Scientist: The target is a bacterial KTSC domain-containing protein: MIKTLTKVNSSMVYAVGYDPDEELLEVVFTSGKIWGYENVPKEEYKSLINSRSIGSYMKENIIDCYPDFSIS

The starting nanobody, numbered sequentially along its chain, is: QVQLVESGGGSVQAGGSLRLSCVASGDIDDSFVMGWFRQAPGKEREGVAALLLFGGITYYADSVKGRFTVSLDNAKNTVYLQMNSLKPEDTALYYCAAGNVLLRLMFRPEYYEYWGQGTQVTVSA

Backbone model:
Amino acid sequence: MIKTLTKVNSSMVYAVGYDPDEELLEVVFTSGKIWGYENVPKEEYKSLINSRSIGSYMKENIIDCYPDFSIS
Amino acid sequence: QVQLVESGGGSVQAGGSLRLSCVASGDIDDSFVMGWFRQAPGKEREGVAALLLFGGITYYADSVKGRFTVSLDNAKNTVYLQMNSLKPEDTALYYCAAGNVLLRLMFRPEYYEYWGQGTQVTVSA
Repeated sequence: MIKTLTKVNSSMVYAVGYDPDEELLEVVFTSGKIWGYENVPKEEYKSLINSRSIGSYMKENIIDCYPDFSIS
Repeated sequence: QVQLVESGGGSVQAGGSLRLSCVASGDIDDSFVMGWFRQAPGKEREGVAALLLFGGITYYADSVKGRFTVSLDNAKNTVYLQMNSLKPEDTALYYCAAGNVLLRLMFRPEYYEYWGQGTQVTVSA
């Protein structure tokens, strides 16, 4: 869902959220760490949430691929 | 459906303390953010503090940092706002809110789905 945190089925990721107006992806990891990713196109977000493995998708396509910052 | 009930408001002299409670019931999960907001007469509602239920992680507006502490009692489904070193400018109607809110938006009242009725805090000089 857009502009809300949504739980996902993943051993690495607890929840994701996306703001299309800011192109901001928020990720709550099961470790308790929370990160924001900037300049993430809506199509990238859609691919993430529809991927076979959200954790693998994160490692391959999101982490270290976008400007990021710690939210917590 | 979620219901929120605030309590603990009252009158206190500057420098005093109050503890607000927000009892939550209904379909709440750990992805919810619980927020405290306040509204003084003639002002817009502003975010004060927030807690992500997952991990119990807390966030504060700069104006209350070091003076206010938000905490969670999972056994009672209750979020507390401990308010210390109160100032006259803290006088407001305080609201508890809940929703699946993006953390960058957690102090924006328009993104919260559920609200309590409010509890009045009055701080006299």

Colleague: Every structure and outcome here comes from a prediction model, with no binding measured.

Scientist: The binder's D29, in CDR1, only grazes the target's K7. Does D29S leave affinity intact?

Colleague: Yes, predicted affinity is about the same. Serine brushes the target's K7 and Y14, so the position seems too peripheral to matter much. We keep D29.

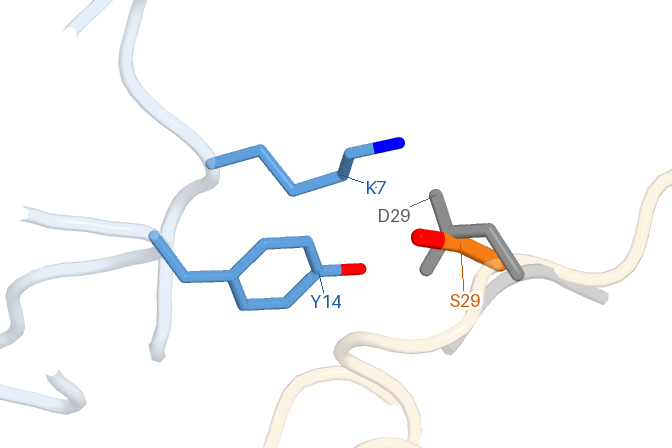
D29S beside the target's K7 and Y14, with the old side chain gray, the new one orange and target residues blue. These views use one predicted model apiece and draw its polar contacts as dashes; only those that persist from model to model count as bonds in the text.

Scientist: In CDR3, N100 makes a backbone-to-backbone hydrogen bond with the target's L5. How would you characterise the impact of N100L on the bound state?

Colleague: The modelled bound state is destabilised. Leucine rests against the target's T4, but the bond to L5 goes, as does the binder's S31 contact with target K7. The new packing probably cannot repay the lost backbone pairing.

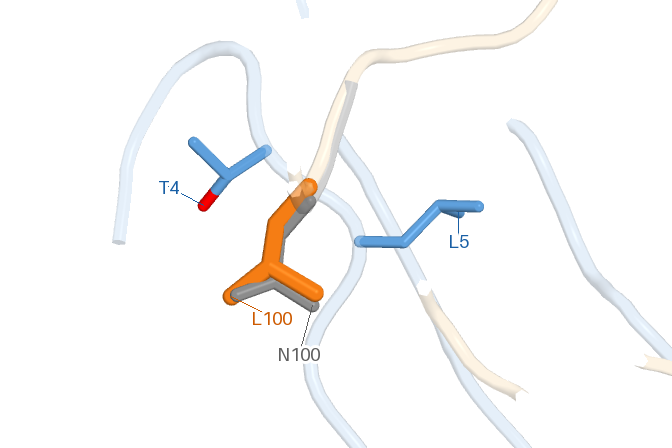
N100L with the target's T4 and L5.

Scientist: Y111, also in CDR3, lies against the target's K3 and hydrogen-bonds to it. How does Y111R look for binding?

Colleague: Poor; predicted binding deteriorates. The binder's D29 gains contact with target K7, but arginine puts a positive charge near K3, likely replacing a favourable contact with repulsion.

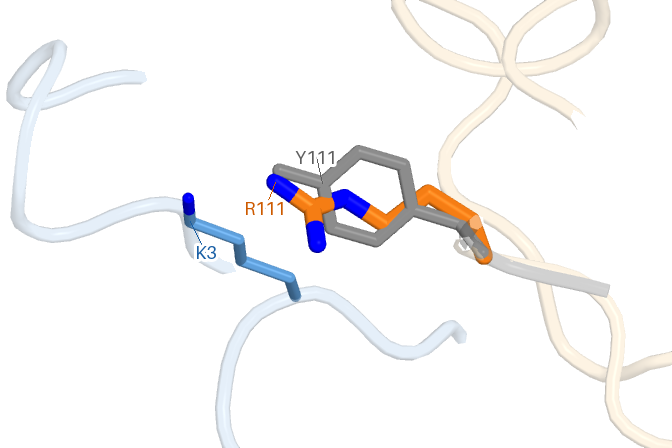
Y111R with the target's K3.

Scientist: L103 in CDR3 touches the target's L5, I34 and I71, and its backbone hydrogen-bonds to E26. Is the L103F mutant worse at binding than the parent sequence?

Colleague: No, it's predicted to be better, and becomes the new parent sequence. Phenylalanine keeps the backbone bond and packs against the target's E26 and I71, while the binder's L52 gains contact with target V28. The larger ring may fill this mostly hydrophobic patch more fully.

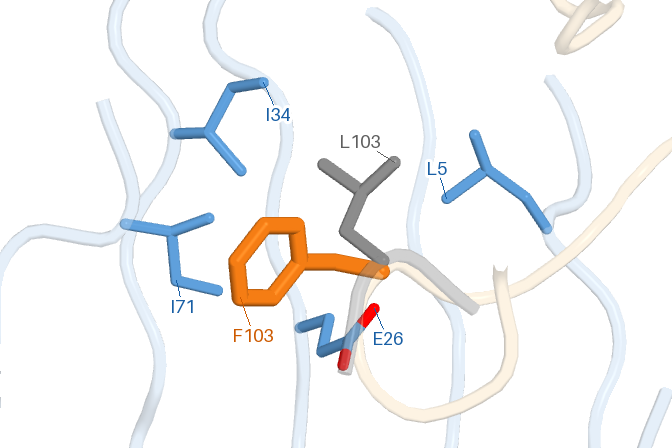
L103F among the target's L5, E26, I34 and I71.

Scientist: I57 in CDR2 sits against the target's I34 and S72. Could you help me understand the effect of I57L on recognition?

Colleague: Recognition is predicted to suffer. Leucine reaches the same residues, but the binder's L52 loses target V28. Moving the side chain's branch point may disturb the neighbouring packing.

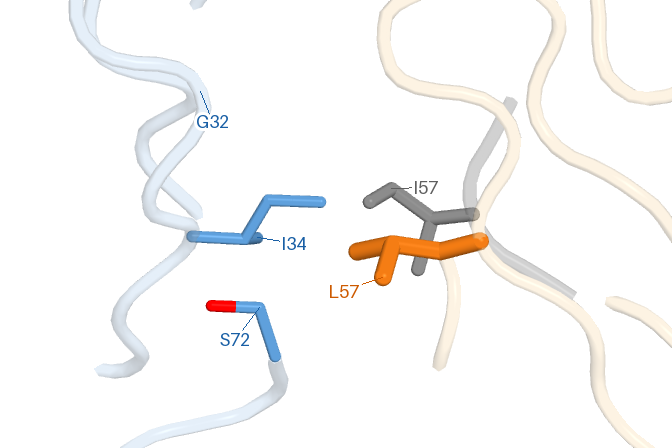
I57L near the target's G32, I34 and S72.

Scientist: F54 in CDR2 lies across the target's Y14, V28 and T30. Estimate whether F54L improves, impairs or maintains binding.

Colleague: The prediction is a severe impairment. Leucine retains Y14 and V28 but misses T30. Other contacts rearrange: the binder's L52 shifts from target V28 to I34, and its S31 loses target K7. A broad aromatic ring probably spans this surface as leucine cannot.

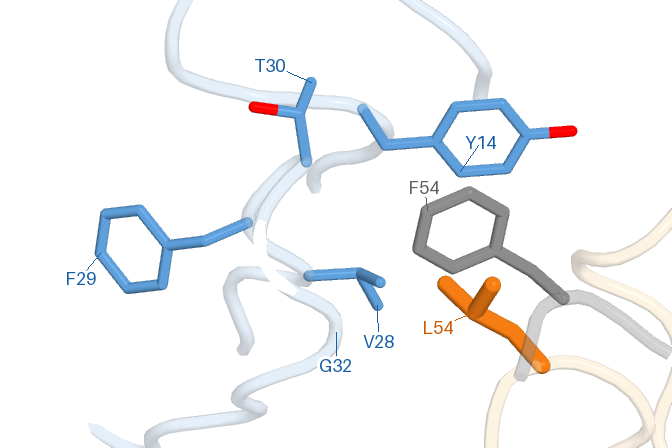
F54L with the target's Y14, V28, F29, T30 and G32.

Scientist: Back to I57, on the target's I34 and S72. Does I57N leave affinity intact?

Colleague: Predicted affinity actually increases, so N57 joins the parent sequence. Asparagine only skims the target's G32, I34 and S72, while the binder's D29 gains a salt bridge to target K7. A small polar residue may suit this partly polar spot, though such light contacts don't fully explain the gain.

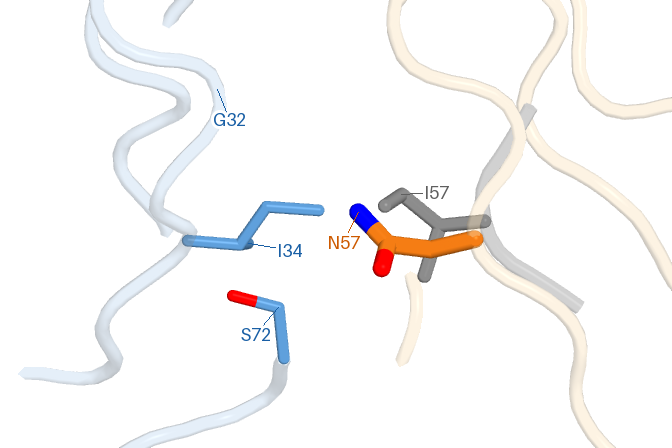
I57N with the target's G32, I34 and S72.

Scientist: S31 in CDR1 nestles against the target's K7 and Y14, with a backbone hydrogen bond to Y14. What does S31T do to the bound state?

Colleague: It is destabilised in the model. Threonine touches both residues but loses the hydrogen bond. The binder's D30 picks up K7 and Y14, yet its L52, F54 and R104 each give up an interaction. The added methyl group may push the loop out of position.

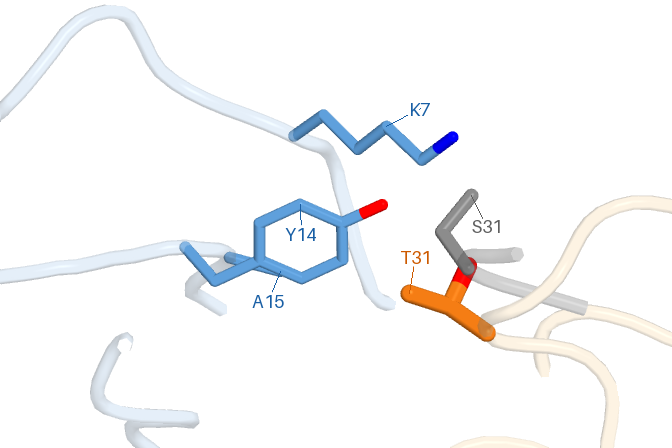
S31T beside the target's K7, Y14 and A15.

Scientist: L105 in CDR3 leans on the target's K3. How does L105Y look for binding?

Colleague: Unremarkable, with predicted binding about unchanged. Tyrosine touches and hydrogen-bonds to the target's D19, while the binder's R104 loses its salt bridge to D19 and its packing against target E22. Gains and losses seem to cancel, and L105 stays.

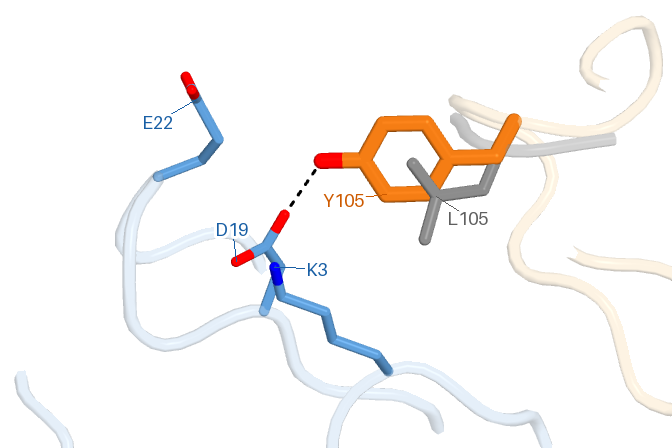
L105Y with the target's K3, D19 and E22.

Scientist: N100 still pairs with the backbone of the target's L5. Is the N100R mutant worse at binding than the parent sequence?

Colleague: No, they're predicted to be comparable, and we keep N100. Arginine preserves that pairing, packs against L5 and adds a backbone hydrogen bond to target T4. Together with N100L, this suggests that keeping the pairing matters more than having asparagine itself.

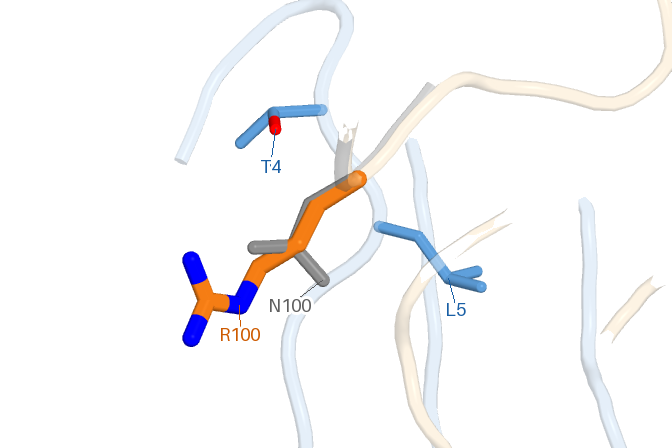
N100R with the target's T4 and L5.

Scientist: R104 in CDR3 forms salt bridges with the target's D19 and E22, touches L24, and bonds through its backbone to E26. I wonder how R104E affects recognition.

Colleague: Predicted recognition suffers badly. The backbone bond and L24 contact survive, but the salt bridges vanish and glutamate sits close to the negative D19. The binder's S31 also loses target Y14, despite new contacts nearby from its D30. Charge repulsion at this acidic patch is the likely cause.

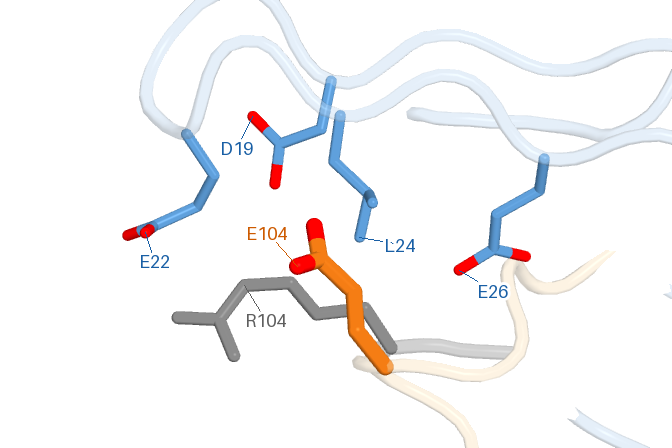
R104E among the target's D19, E22, L24 and E26.

Scientist: In the current parent sequence, Y111 makes only glancing contact with the target's K3. Would you expect Y111F to improve, impair or maintain binding?

Colleague: It likely maintains it, according to the model. Phenylalanine touches K3 just as lightly, so the hydroxyl seems dispensable here, and neither ring brings the positive charge that arginine does. Y111 stays.

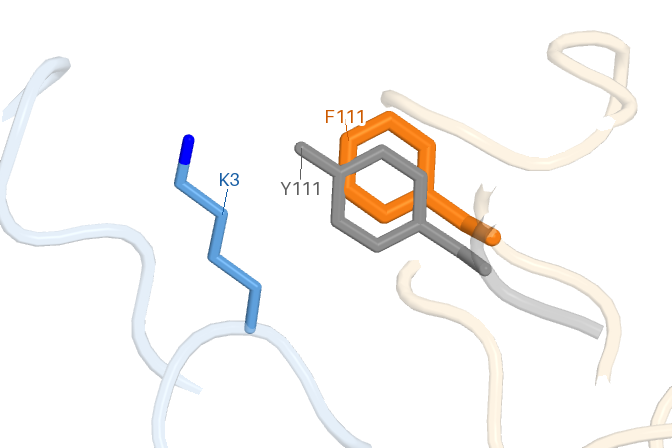
Y111F with the target's K3.

Scientist: L52 in CDR2 rests on the target's V28. Does affinity survive L52V?

Colleague: No, predicted affinity drops sharply. Valine touches the target's I34 instead of V28. The shorter side chain probably cannot reach far enough, leaving a gap in the hydrophobic packing.

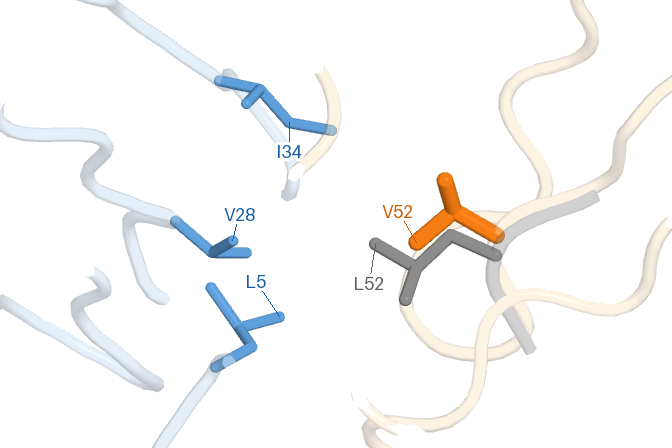
L52V near the target's L5, V28 and I34.

Scientist: M106 in CDR3 has no lasting contact with the target. How would you characterise the impact of M106A on the bound state?

Colleague: The modelled bound state is stabilised, and this mutant becomes the parent sequence. Alanine makes no lasting contact either. However, the binder's L52 and N57 now pack against target I34, and N57 hydrogen-bonds to S72. The binder's D29 loses its salt bridge to K7, and its F103 leaves target L5 and E26 packing behind. The benefit is presumably indirect, with less bulk letting the loops settle differently.

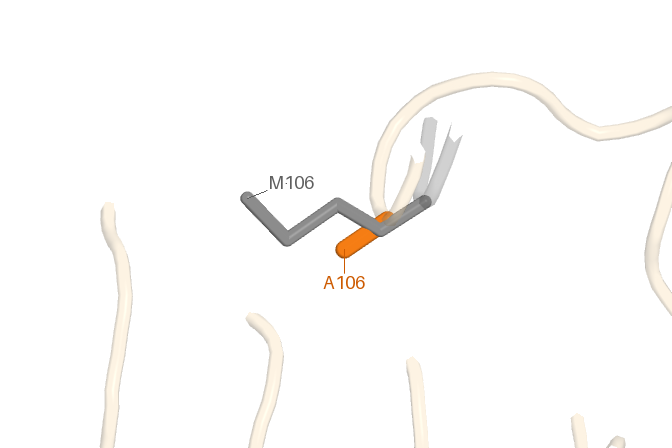
M106A, with no target residue close enough to be drawn.

Scientist: N57 now touches the target's I34 and S72, and hydrogen-bonds to S72 and the backbone of G32. How does N57M look for binding?

Colleague: Unfavourable; predicted binding weakens. Methionine keeps the packing but loses the hydrogen bonds. Since isoleucine and leucine also fall short of asparagine, this site appears to prefer a compact polar side chain.

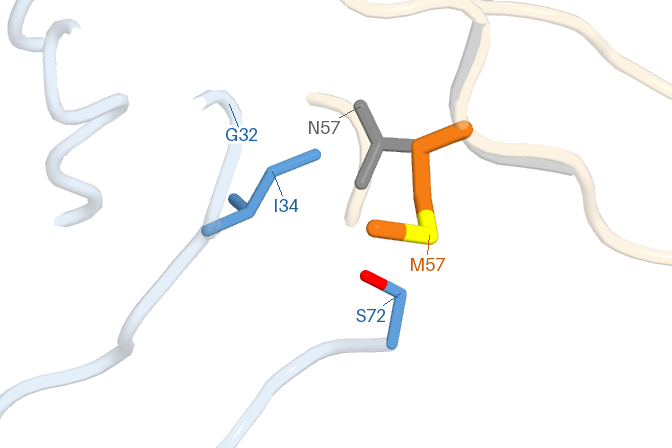
N57M with the target's G32, I34 and S72.

Scientist: F54 still covers the target's Y14, V28 and T30. Is the F54I mutant worse at binding than the parent sequence?

Colleague: Yes, it's predicted to be worse. Isoleucine keeps only Y14, while the binder's S31 loses its hold on Y14 and its R104 loses target F69. As with leucine, hydrophobicity seems insufficient without the ring's breadth.

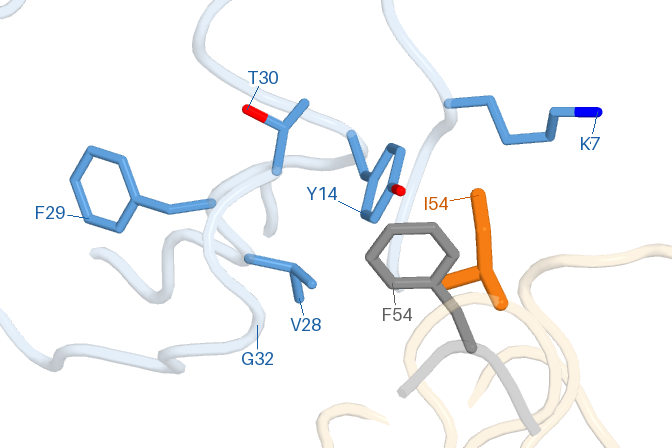
F54I with the target's K7, Y14, V28, F29, T30 and G32.

Scientist: F103 now packs against the target's I34, I71 and S72, with its backbone bonded to E26. Help me understand how the reversal, F103L, affects recognition.

Colleague: Recognition declines in the prediction. Leucine keeps E26, I34 and I71 but misses S72. The binder's N57 also loses S72, and its L52 loses I34, suggesting that the ring helps hold CDR2 against the target. F103 stays.

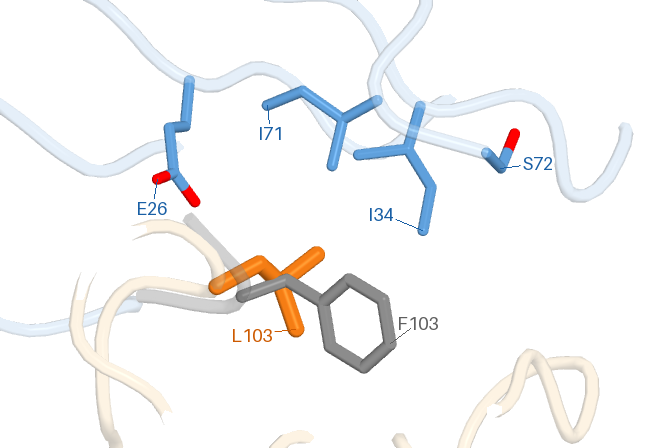
F103L with the target's E26, I34, I71 and S72.

Scientist: Which design comes out best overall?

Colleague: The one carrying L103F, I57N and M106A. It is predicted to bind far better than the starting nanobody, with a confidently modelled interface.

Its sequence is: QVQLVESGGGSVQAGGSLRLSCVASGDIDDSFVMGWFRQAPGKEREGVAALLLFGGNTYYADSVKGRFTVSLDNAKNTVYLQMNSLKPEDTALYYCAAGNVLFRLAFRPEYYEYWGQGTQVTVSA

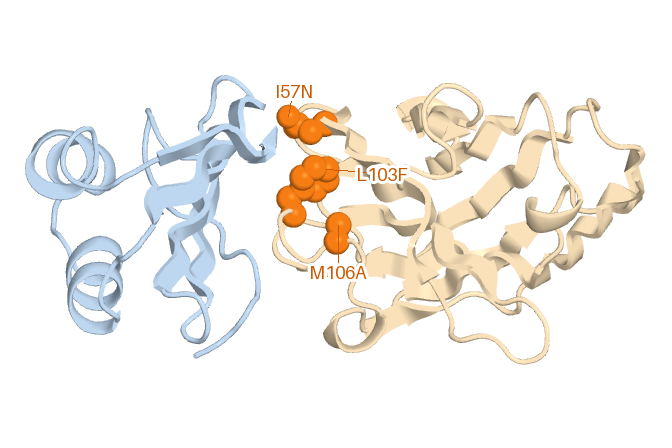
The whole final complex, with the target pale blue, the binder pale orange and the side chains that differ from the start as orange spheres.

Scientist: So what does this target want from a binder?

Colleague: The predictions favour well-fitted hydrophobic side chains over its strands: phenylalanine at binder position 54 across Y14, V28 and T30, leucine at 52 on V28 and I34, and phenylalanine at 103 by I34, I71 and S72. The binder's L102 also makes broad contact, though no mutant tests it.

Around that core, they favour asparagine at binder position 57 for hydrogen bonds to G32 and S72, serine at 31 against Y14, and arginine at 104 near the acidic D19 and E22, although its salt bridges are absent from the final model. Backbone bonds from binder position 100 to L5, and from 103 and 104 to E26, look worth preserving. Alanine is preferred to methionine at 106, and either tyrosine or phenylalanine serves at 111.

They disfavour smaller side chains at binder positions 52, 54 and 103, hydrophobic ones at 57, extra bulk at 31 and changes that break the backbone pairing at 100. Avoid like charges too, whether negative at 104 beside the target's D19 or positive at 111 beside its K3.